The binder covers a leucine-rich patch on a BFN domain-containing protein from Lactobacillaceae. Side chains from the target's helices and neighboring strands form a hydrophobic floor, with a threonine, a stretch of strand backbone and several charged residues offering polar partners around it.

The target sequence is: MKQVAGTILSIDDGTPSFLVTVDQATGKYGFFNTTVSEDKTALASVLDELHNDLAIDLESLRLSELTTCELDAENISLFVFDHVQVDASLESKASAHGLAFVQGNKLHELFHDVKFDAAPVFD

The starting design is a helical minibinder of 65 residues: NEEEEQVKEILELIRDLRRAGIPITKSQVRRLINALGADPSEEFWRRLREEAADDPELREFFRRI

Predicted structure:
């Protein structure tokens, strides 16, 4: 089964946060991921899941970056979106799906081998 | 043909973004081309426009950017 990953960059008063999975047992962060349906592209699969799980208005999204990340020892596509305002409603929906917006300065390990064209937002 | 596959993949990405209502600019298309390992040359853009010609939505998109 082909997998695809996604994240959302949100900037609040100059502070970047990313939508990530949070492993309850280890506290480790990961990228949101889903299975690519046979009748859909990877992008369509990620967008559908973001809309269905988080009720995100897809028209509000912008695609910031397309790159790769590692999942289960395989490289998969990582779609980075932005232009999302994080409020209590979105945080609640994210939490219900094991997701959270986490400040980029806590994500150095997660982003270690991910290449970005834009300047890193965390040091 | 690797280049032909890359052209088709870019068009599918553009189609998906447009159907979702997500705005996409010429600069972002160039970034998608680079991300797939292709060169966004004049020739590559010409092939994109040619392959898009049969789809009215894609044809209109390429006319506007």
């Amino acid at each position: 089964m082909k997998q695809v990953a996604g994240t959302i960059l949100s900037i609040d008063d100059g502070t970047p946060s990313f939508l990530v999975t949070v492993d309850q047992a280890t506290g480790k962060y990961g990228f949101f991921n889903t299975t690519v349906s046979e009748d859909k592209t990877a992008l369509a699969s990620v967008l559908d899941e973001l809309h269905n799980d988080l009720a995100i208005d897809l028209e509000s999204l912008r695609l910031s970056e397309l790159t790769t990340c590692e999942l289960d020892a395989e490289n998969i596509s990582l779609f980075v979106f932005d232009h999302v305002q994080v409020d209590a409603s979105l945080e609640s929906k994210a939490s219900a799906h094991g997701l959270a917006f986490v400040q980029g300065n806590k994500l150095h390990e997660l982003f270690h081998d991910v290449k970005f064209d834009a300047a890193p937002v965390f040091d | 043909n690797e280049e032909e596959e890359q052209v088709k993949e870019i068009l599918e990405l553009i189609r998906d973004l447009r159907r979702a209502g997500i705005p996409i600019t010429k600069s972002q298309v160039r970034r998608l081309i680079n991300a797939l390992g292709a060169d966004p040359s004049e020739e590559f853009w010409r092939r994109l426009r040619e392959e898009a010609a049969d789809d009215p939505e894609l044809r209109e998109f390429f006319r506007r950017i």

All structures and outcomes here are computational predictions, and no effect on binding has been measured experimentally.

At the start, the binder's first helix lies against target T41, L43, L58 and F79. The loop that follows meets target L47, L61 and R62, and the second helix runs along the target strand from L63 to L66. Each candidate mutates the current lead, the best design so far, and is compared with it.

## Candidate 1: D16Y

Binder D16, in the first helix, hydrogen-bonds to target T41 and rests against T41 and L43. With tyrosine here, the candidate scores below the starting design. The model cannot place it reliably on the target, so its contacts are unknown, but losing a short hydrogen-bond acceptor beside the threonine is a plausible cost.

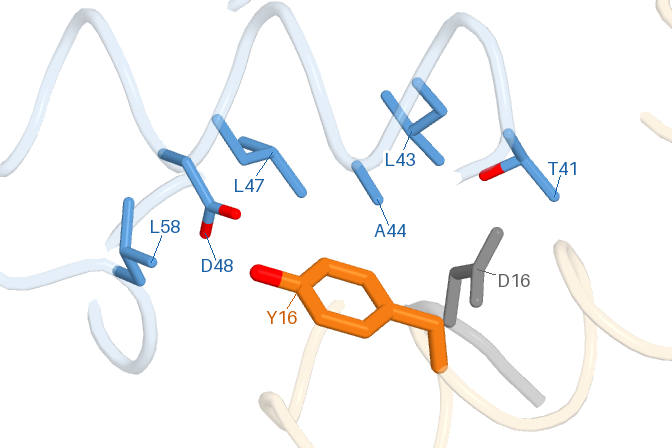
D16Y near target T41, L43 and A44, with the old side chain in gray, the new one in orange and target residues in blue. In every panel, a dashed line is a polar contact in that particular model; the text counts only contacts that most of the models share.

## Candidate 2: L13V, A20I, R31L, L32M

In the binder's first helix, L13 touches target L43 and F79, and A20 touches target L58. In the second, R31 hydrogen-bonds to the backbone of target S64 and forms a salt bridge with E65, while binder L32 meets target L63 and L66. Mutating all four sharply decreases predicted affinity, and no dependable pose emerges. Leucine cannot make arginine's polar bonds, though any of these mutations could contribute.

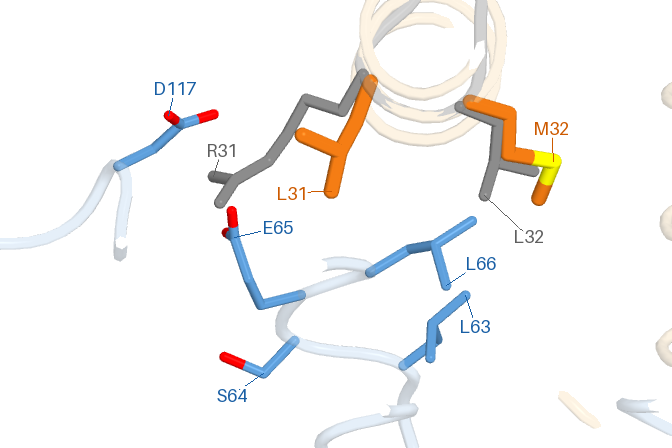
R31L and L32M laid onto the earlier design's pose, beside target L63, S64, E65 and L66.

## Candidate 3: I22L

Binder I22 reaches from the loop to target L47 and L61. The predicted effect of switching it to leucine is negative, and the binding geometry becomes uncertain. The two side chains are equal in size, which suggests that the position of the branch matters.

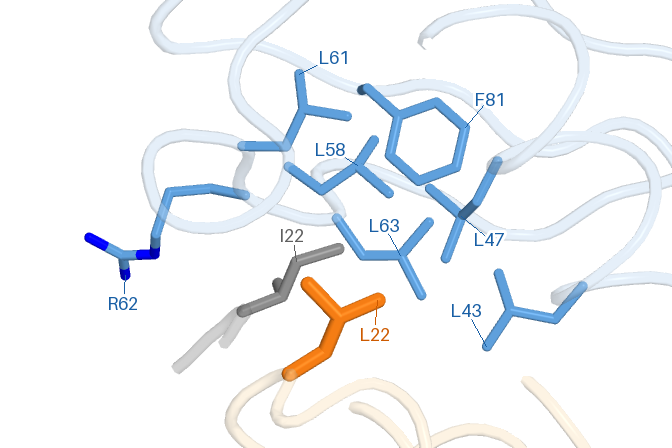
I22L among target L43, L47, L58 and L61.

## Candidate 4: D16M

Methionine replaces the binder aspartate that bonds to target T41 and touches L43. The calculation strongly disfavors it and settles on no convincing pose. A flexible, greasy chain is probably a poor substitute for a carboxylate facing a hydroxyl group.

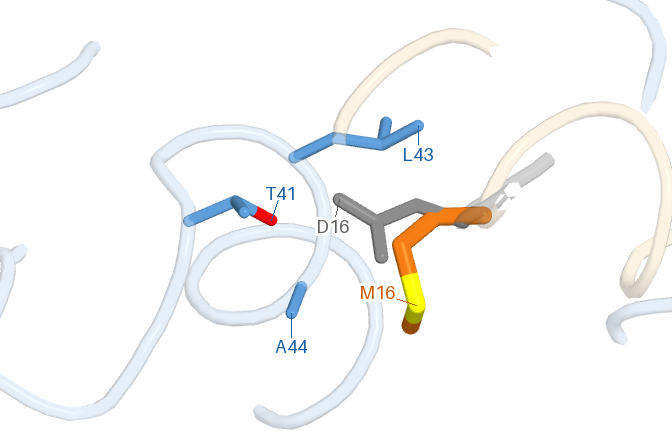
D16M beside target T41, L43 and A44.

## Candidate 5: L17F

Binder L17, in the first helix, sits against target L43. Enlarging it to phenylalanine decreases predicted affinity. There is no trustworthy pose to inspect, but a rigid ring may fit poorly where two leucines meet.

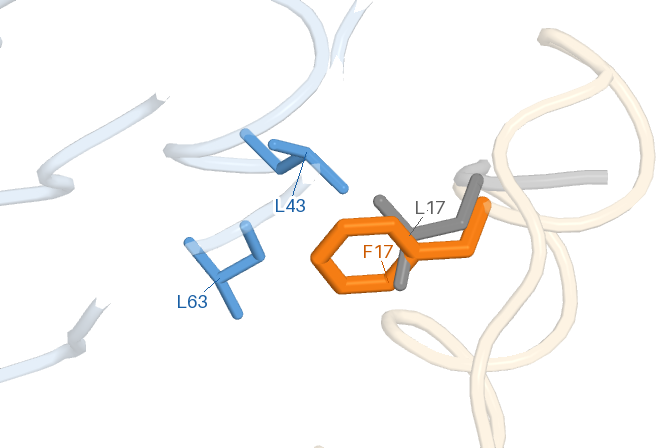
L17F with target L43 and L63.

## Candidate 6: P23E

Binder P23, a loop residue leaning on target R62, becomes glutamate. This candidate scores below the starting design, and its placement is unresolved. Glutamate could in principle pair with the arginine, but proline's ring and its restraint on the backbone may be worth more.

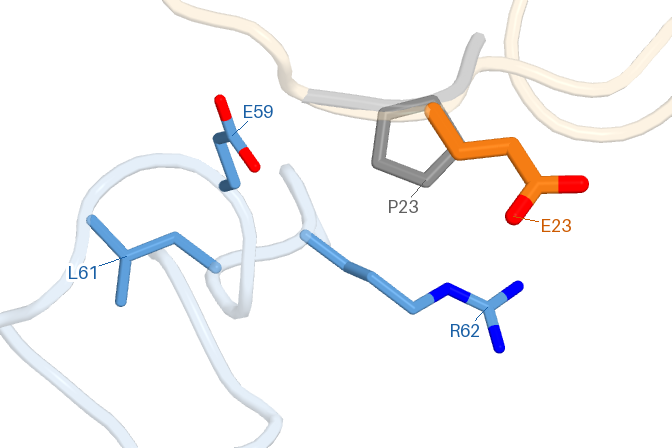
P23E near target E59, L61 and R62.

## Candidate 7: D16V

Valine, compact and branched, takes the place of binder D16 next to target T41 and L43. The predicted effect is negative, again without a reliable pose. Since valine is close to aspartate in size, the missing polar group looks like a better explanation than bulk alone.

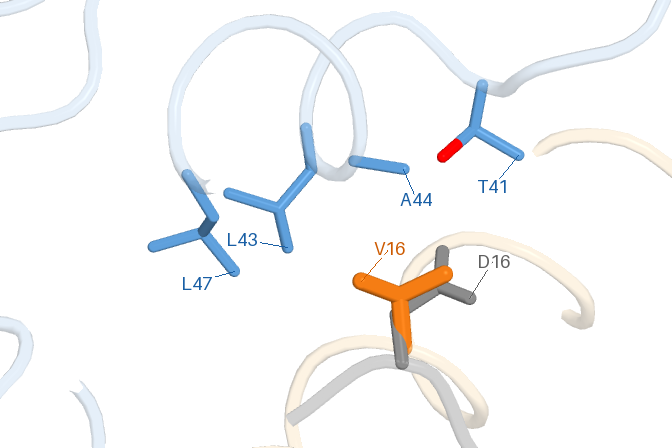
D16V facing target T41, L43, A44 and L47.

## Candidate 8: A35G

Binder A35, in the second helix, rests its methyl group on target L66, and glycine removes that group. Predicted affinity increases greatly, making this the current lead.

G35 only grazes target L66, but binder L36 now settles against it. Binder R31 also loses its salt bridge to target E65. Removing the methyl may let the helix sit differently, bringing a larger hydrophobic side chain onto the target.

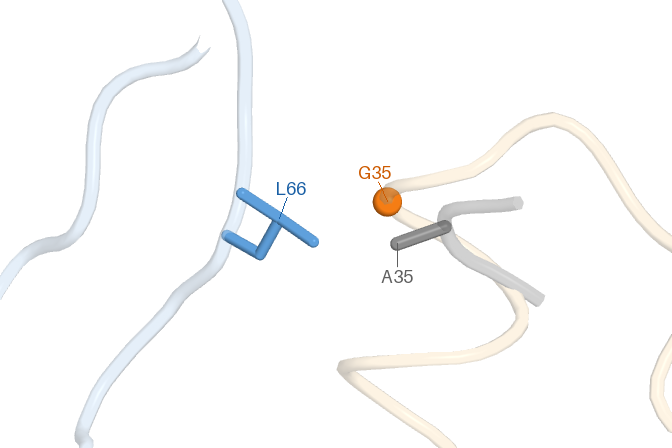
A35G next to target L66.

## Candidate 9: L36K

Binder L36, now in contact with target L66, becomes lysine. The candidate scores far below the current lead and cannot be placed with confidence. A likely reason is the cost of bringing a charge into a contact between leucines.

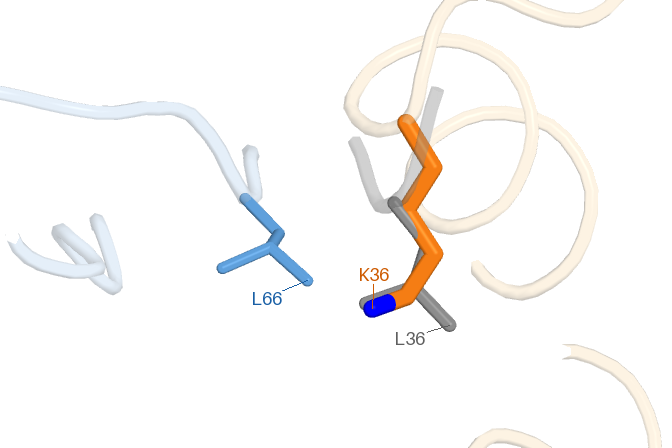
L36K laid onto the earlier design's pose, with target L66.

## Candidate 10: D16F

Phenylalanine replaces binder D16, the hydrogen-bond partner of target T41 and a neighbor of L43. The predicted effect is strongly negative, with no well-defined pose. Like tyrosine, methionine and valine, it lacks the short carboxylate that this spot appears to prefer.

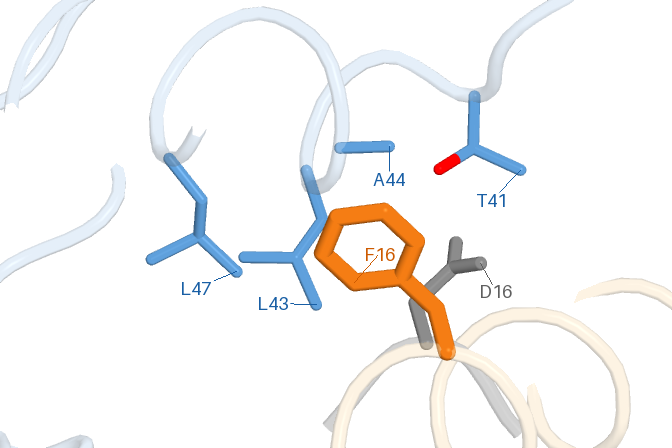
D16F overlaid on the earlier design's pose, near target T41, L43, A44 and L47.

## Candidate 11: N34R

Binder N34, in the second helix, just brushes target D117. With arginine there, the candidate scores about level with the current lead, and the mutation is not kept. R34 makes equally marginal contact, so nearby opposite charges do not guarantee a salt bridge.

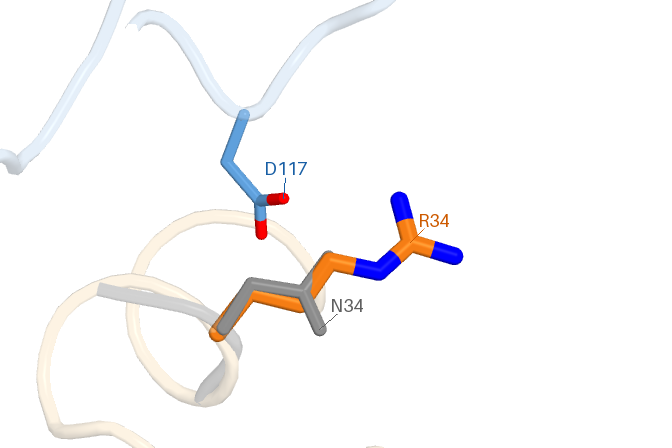
N34R and target D117.

## Candidate 12: P23D

Aspartate replaces binder P23, the loop proline against target R62. Predicted affinity decreases steeply. D23 finds no stable contact, although binder I22 now reaches target R62. Both acidic replacements have fared poorly, consistent with proline supplying a shape that charge cannot replace.

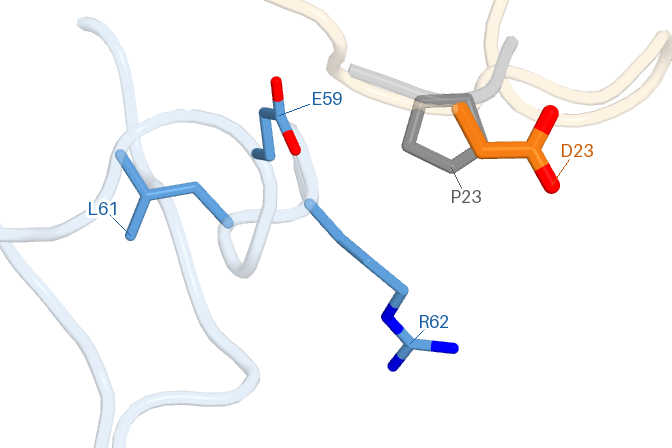
P23D alongside target E59, L61 and R62.

## Candidate 13: L13I, R19N, S27E, N34R

Binder L13 contacts target L43 and F79, and binder N34 skims target D117. Binder R19 and S27, in the first and second helices, have no consistent target partners. The calculation favors this combination, and all four mutations join A35G in the current lead.

I13 keeps leucine's partners, N19 and E27 still make no steady contact, and R34 now forms a salt bridge with target D117. Elsewhere, binder E12, I22 and R31 pick up contacts with target T41, L58 and E65, respectively. Binder A20 eases off target L58, and binder Q28 loses a hydrogen bond to the backbone of target L63. The salt bridge may help, but N34R was neutral alone, and no single mutation can take the credit.

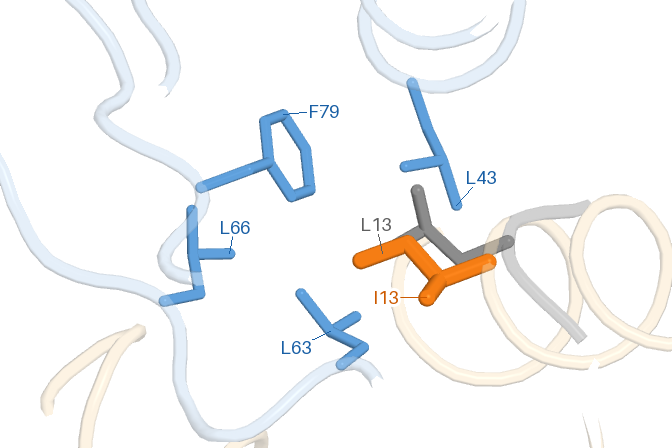
L13I among target L43, L63, L66 and F79.

## Candidate 14: L36K

Lysine again replaces binder L36 against target L66, this time in the updated lead. The predicted effect is negative. K36 still lies on L66, presumably through its carbon chain, while binder L32 loses contact with target E65. Lysine seems an incomplete stand-in for leucine in either background.

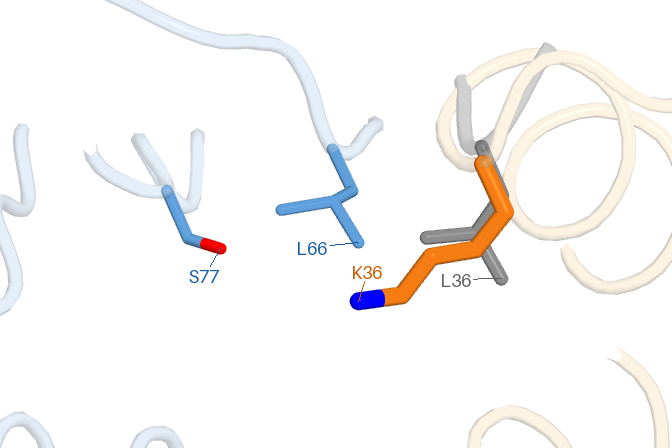
L36K near target L66 and S77.

## Candidate 15: A20L

Binder A20, in the first helix, has only glancing contact with target L47, L58 and E59. Leucine here is heavily disfavored by the calculation. L20 scarcely reaches target L47, binder I13 and D16 lose their packing against target L43, and binder I22 loses target L58. The branched side chain may push its neighbors out of position without finding a seat itself.

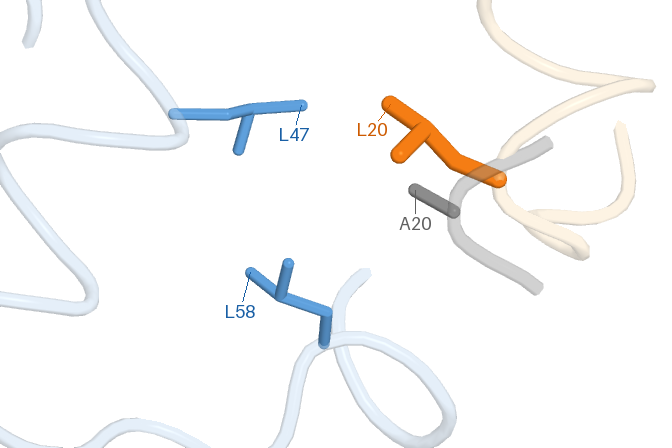
A20L beside target L47 and L58.

## Candidate 16: A20F

The same binder alanine, at the fringe of target L47, L58 and E59, becomes phenylalanine. This candidate scores above the current lead and replaces it. F20 nestles against target A44, L47 and L58. Given the leucine result, shape probably matters more than added hydrophobic bulk, with a flat ring fitting where a forked chain does not.

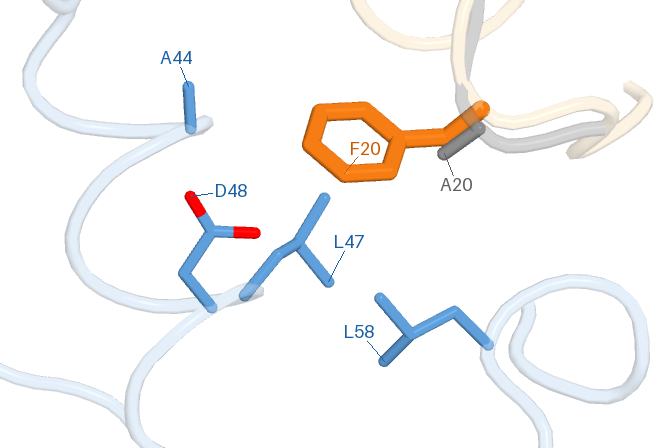
A20F with target A44, L47, D48 and L58.

## Candidate 17: I22L

Binder I22, which now spans target L47 and L58 from the loop, becomes leucine. Predicted affinity decreases sharply. L22 keeps target L47 but loses L58. As with the earlier I22L candidate, isoleucine's branch near the backbone appears to suit this site better.

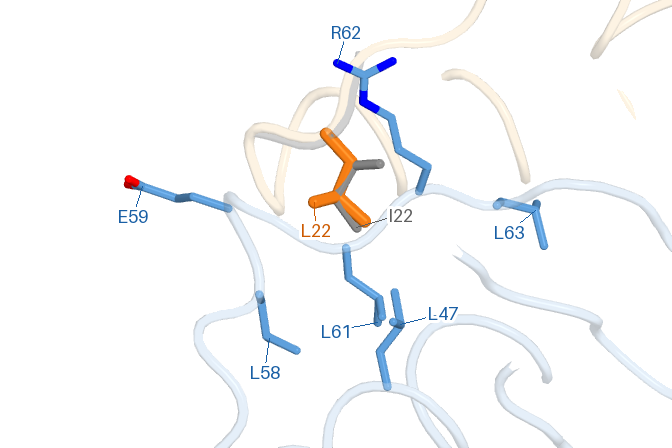
I22L surrounded by target L47, L58, L61 and L63.

## Candidate 18: F20A, L32A, S41D, R47A

Binder F20 contacts target A44, L47 and L58, and binder L32 lies on target L63, E65 and L66. Binder S41, in a loop, and R47, in the third helix, make no lasting contact. With all four mutated, the candidate scores far below the current lead.

A20 retains only target L58, A32 hardly reaches target L66, and binder R31 loses its packing against target E65 and A118. Binder D41 and A47 remain without partners. Trimming two hydrophobic side chains is the likeliest cause, though the individual effects cannot be separated.

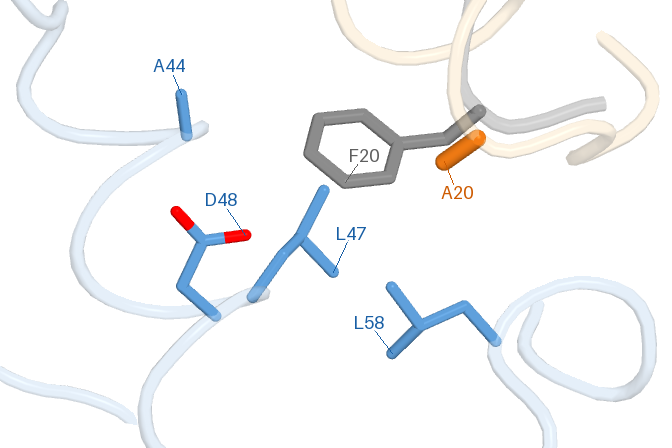
F20A opposite target A44, L47, D48 and L58.

## The final design

The best design is candidate 16, which carries L13I, R19N, A20F, S27E, N34R and A35G. It scores far above the start, and its interface is modeled with confidence.

Its sequence is: NEEEEQVKEILEIIRDLRNFGIPITKEQVRRLIRGLGADPSEEFWRRLREEAADDPELREFFRRI

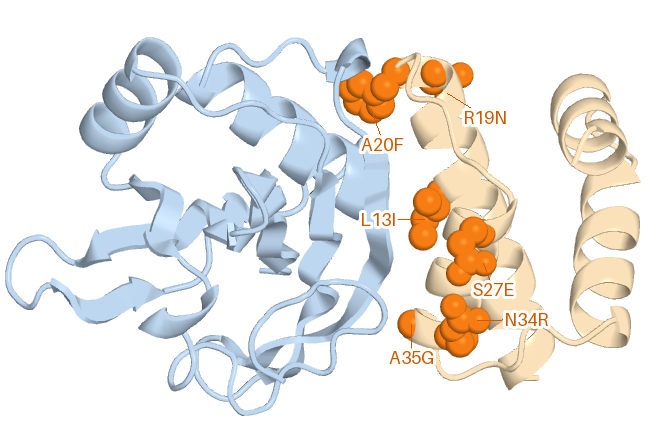
The whole final complex, with the target in pale blue, the binder in pale orange and side chains that differ from the start as orange spheres.

## What this target wants

The predictions favor closely fitted hydrophobic side chains across the target's leucines. Binder I13 and L17 cover target L43, binder F20 and I22 share target L47 and L58, and binder L32 and L36 meet target L66. The preferred shapes are an aromatic ring at binder position 20, isoleucine at 22, proline at 23 against target R62, and glycine at 35, which appears to let binder L36 engage.

Around that core, the favored design pairs binder D16 with target T41, binder R31 with target S64, and binder R34 with target D117. Support is strongest for D16, since every replacement tried scores lower. R31 is never mutated alone, and R34 alone is neutral.

The calculations argue against hydrophobic or aromatic residues at binder position 16, phenylalanine at 17, leucine at 20 or 22, acidic residues at 23 and lysine at 36. On this surface, they favor a side chain that matches the local shape over one that is merely greasier or oppositely charged.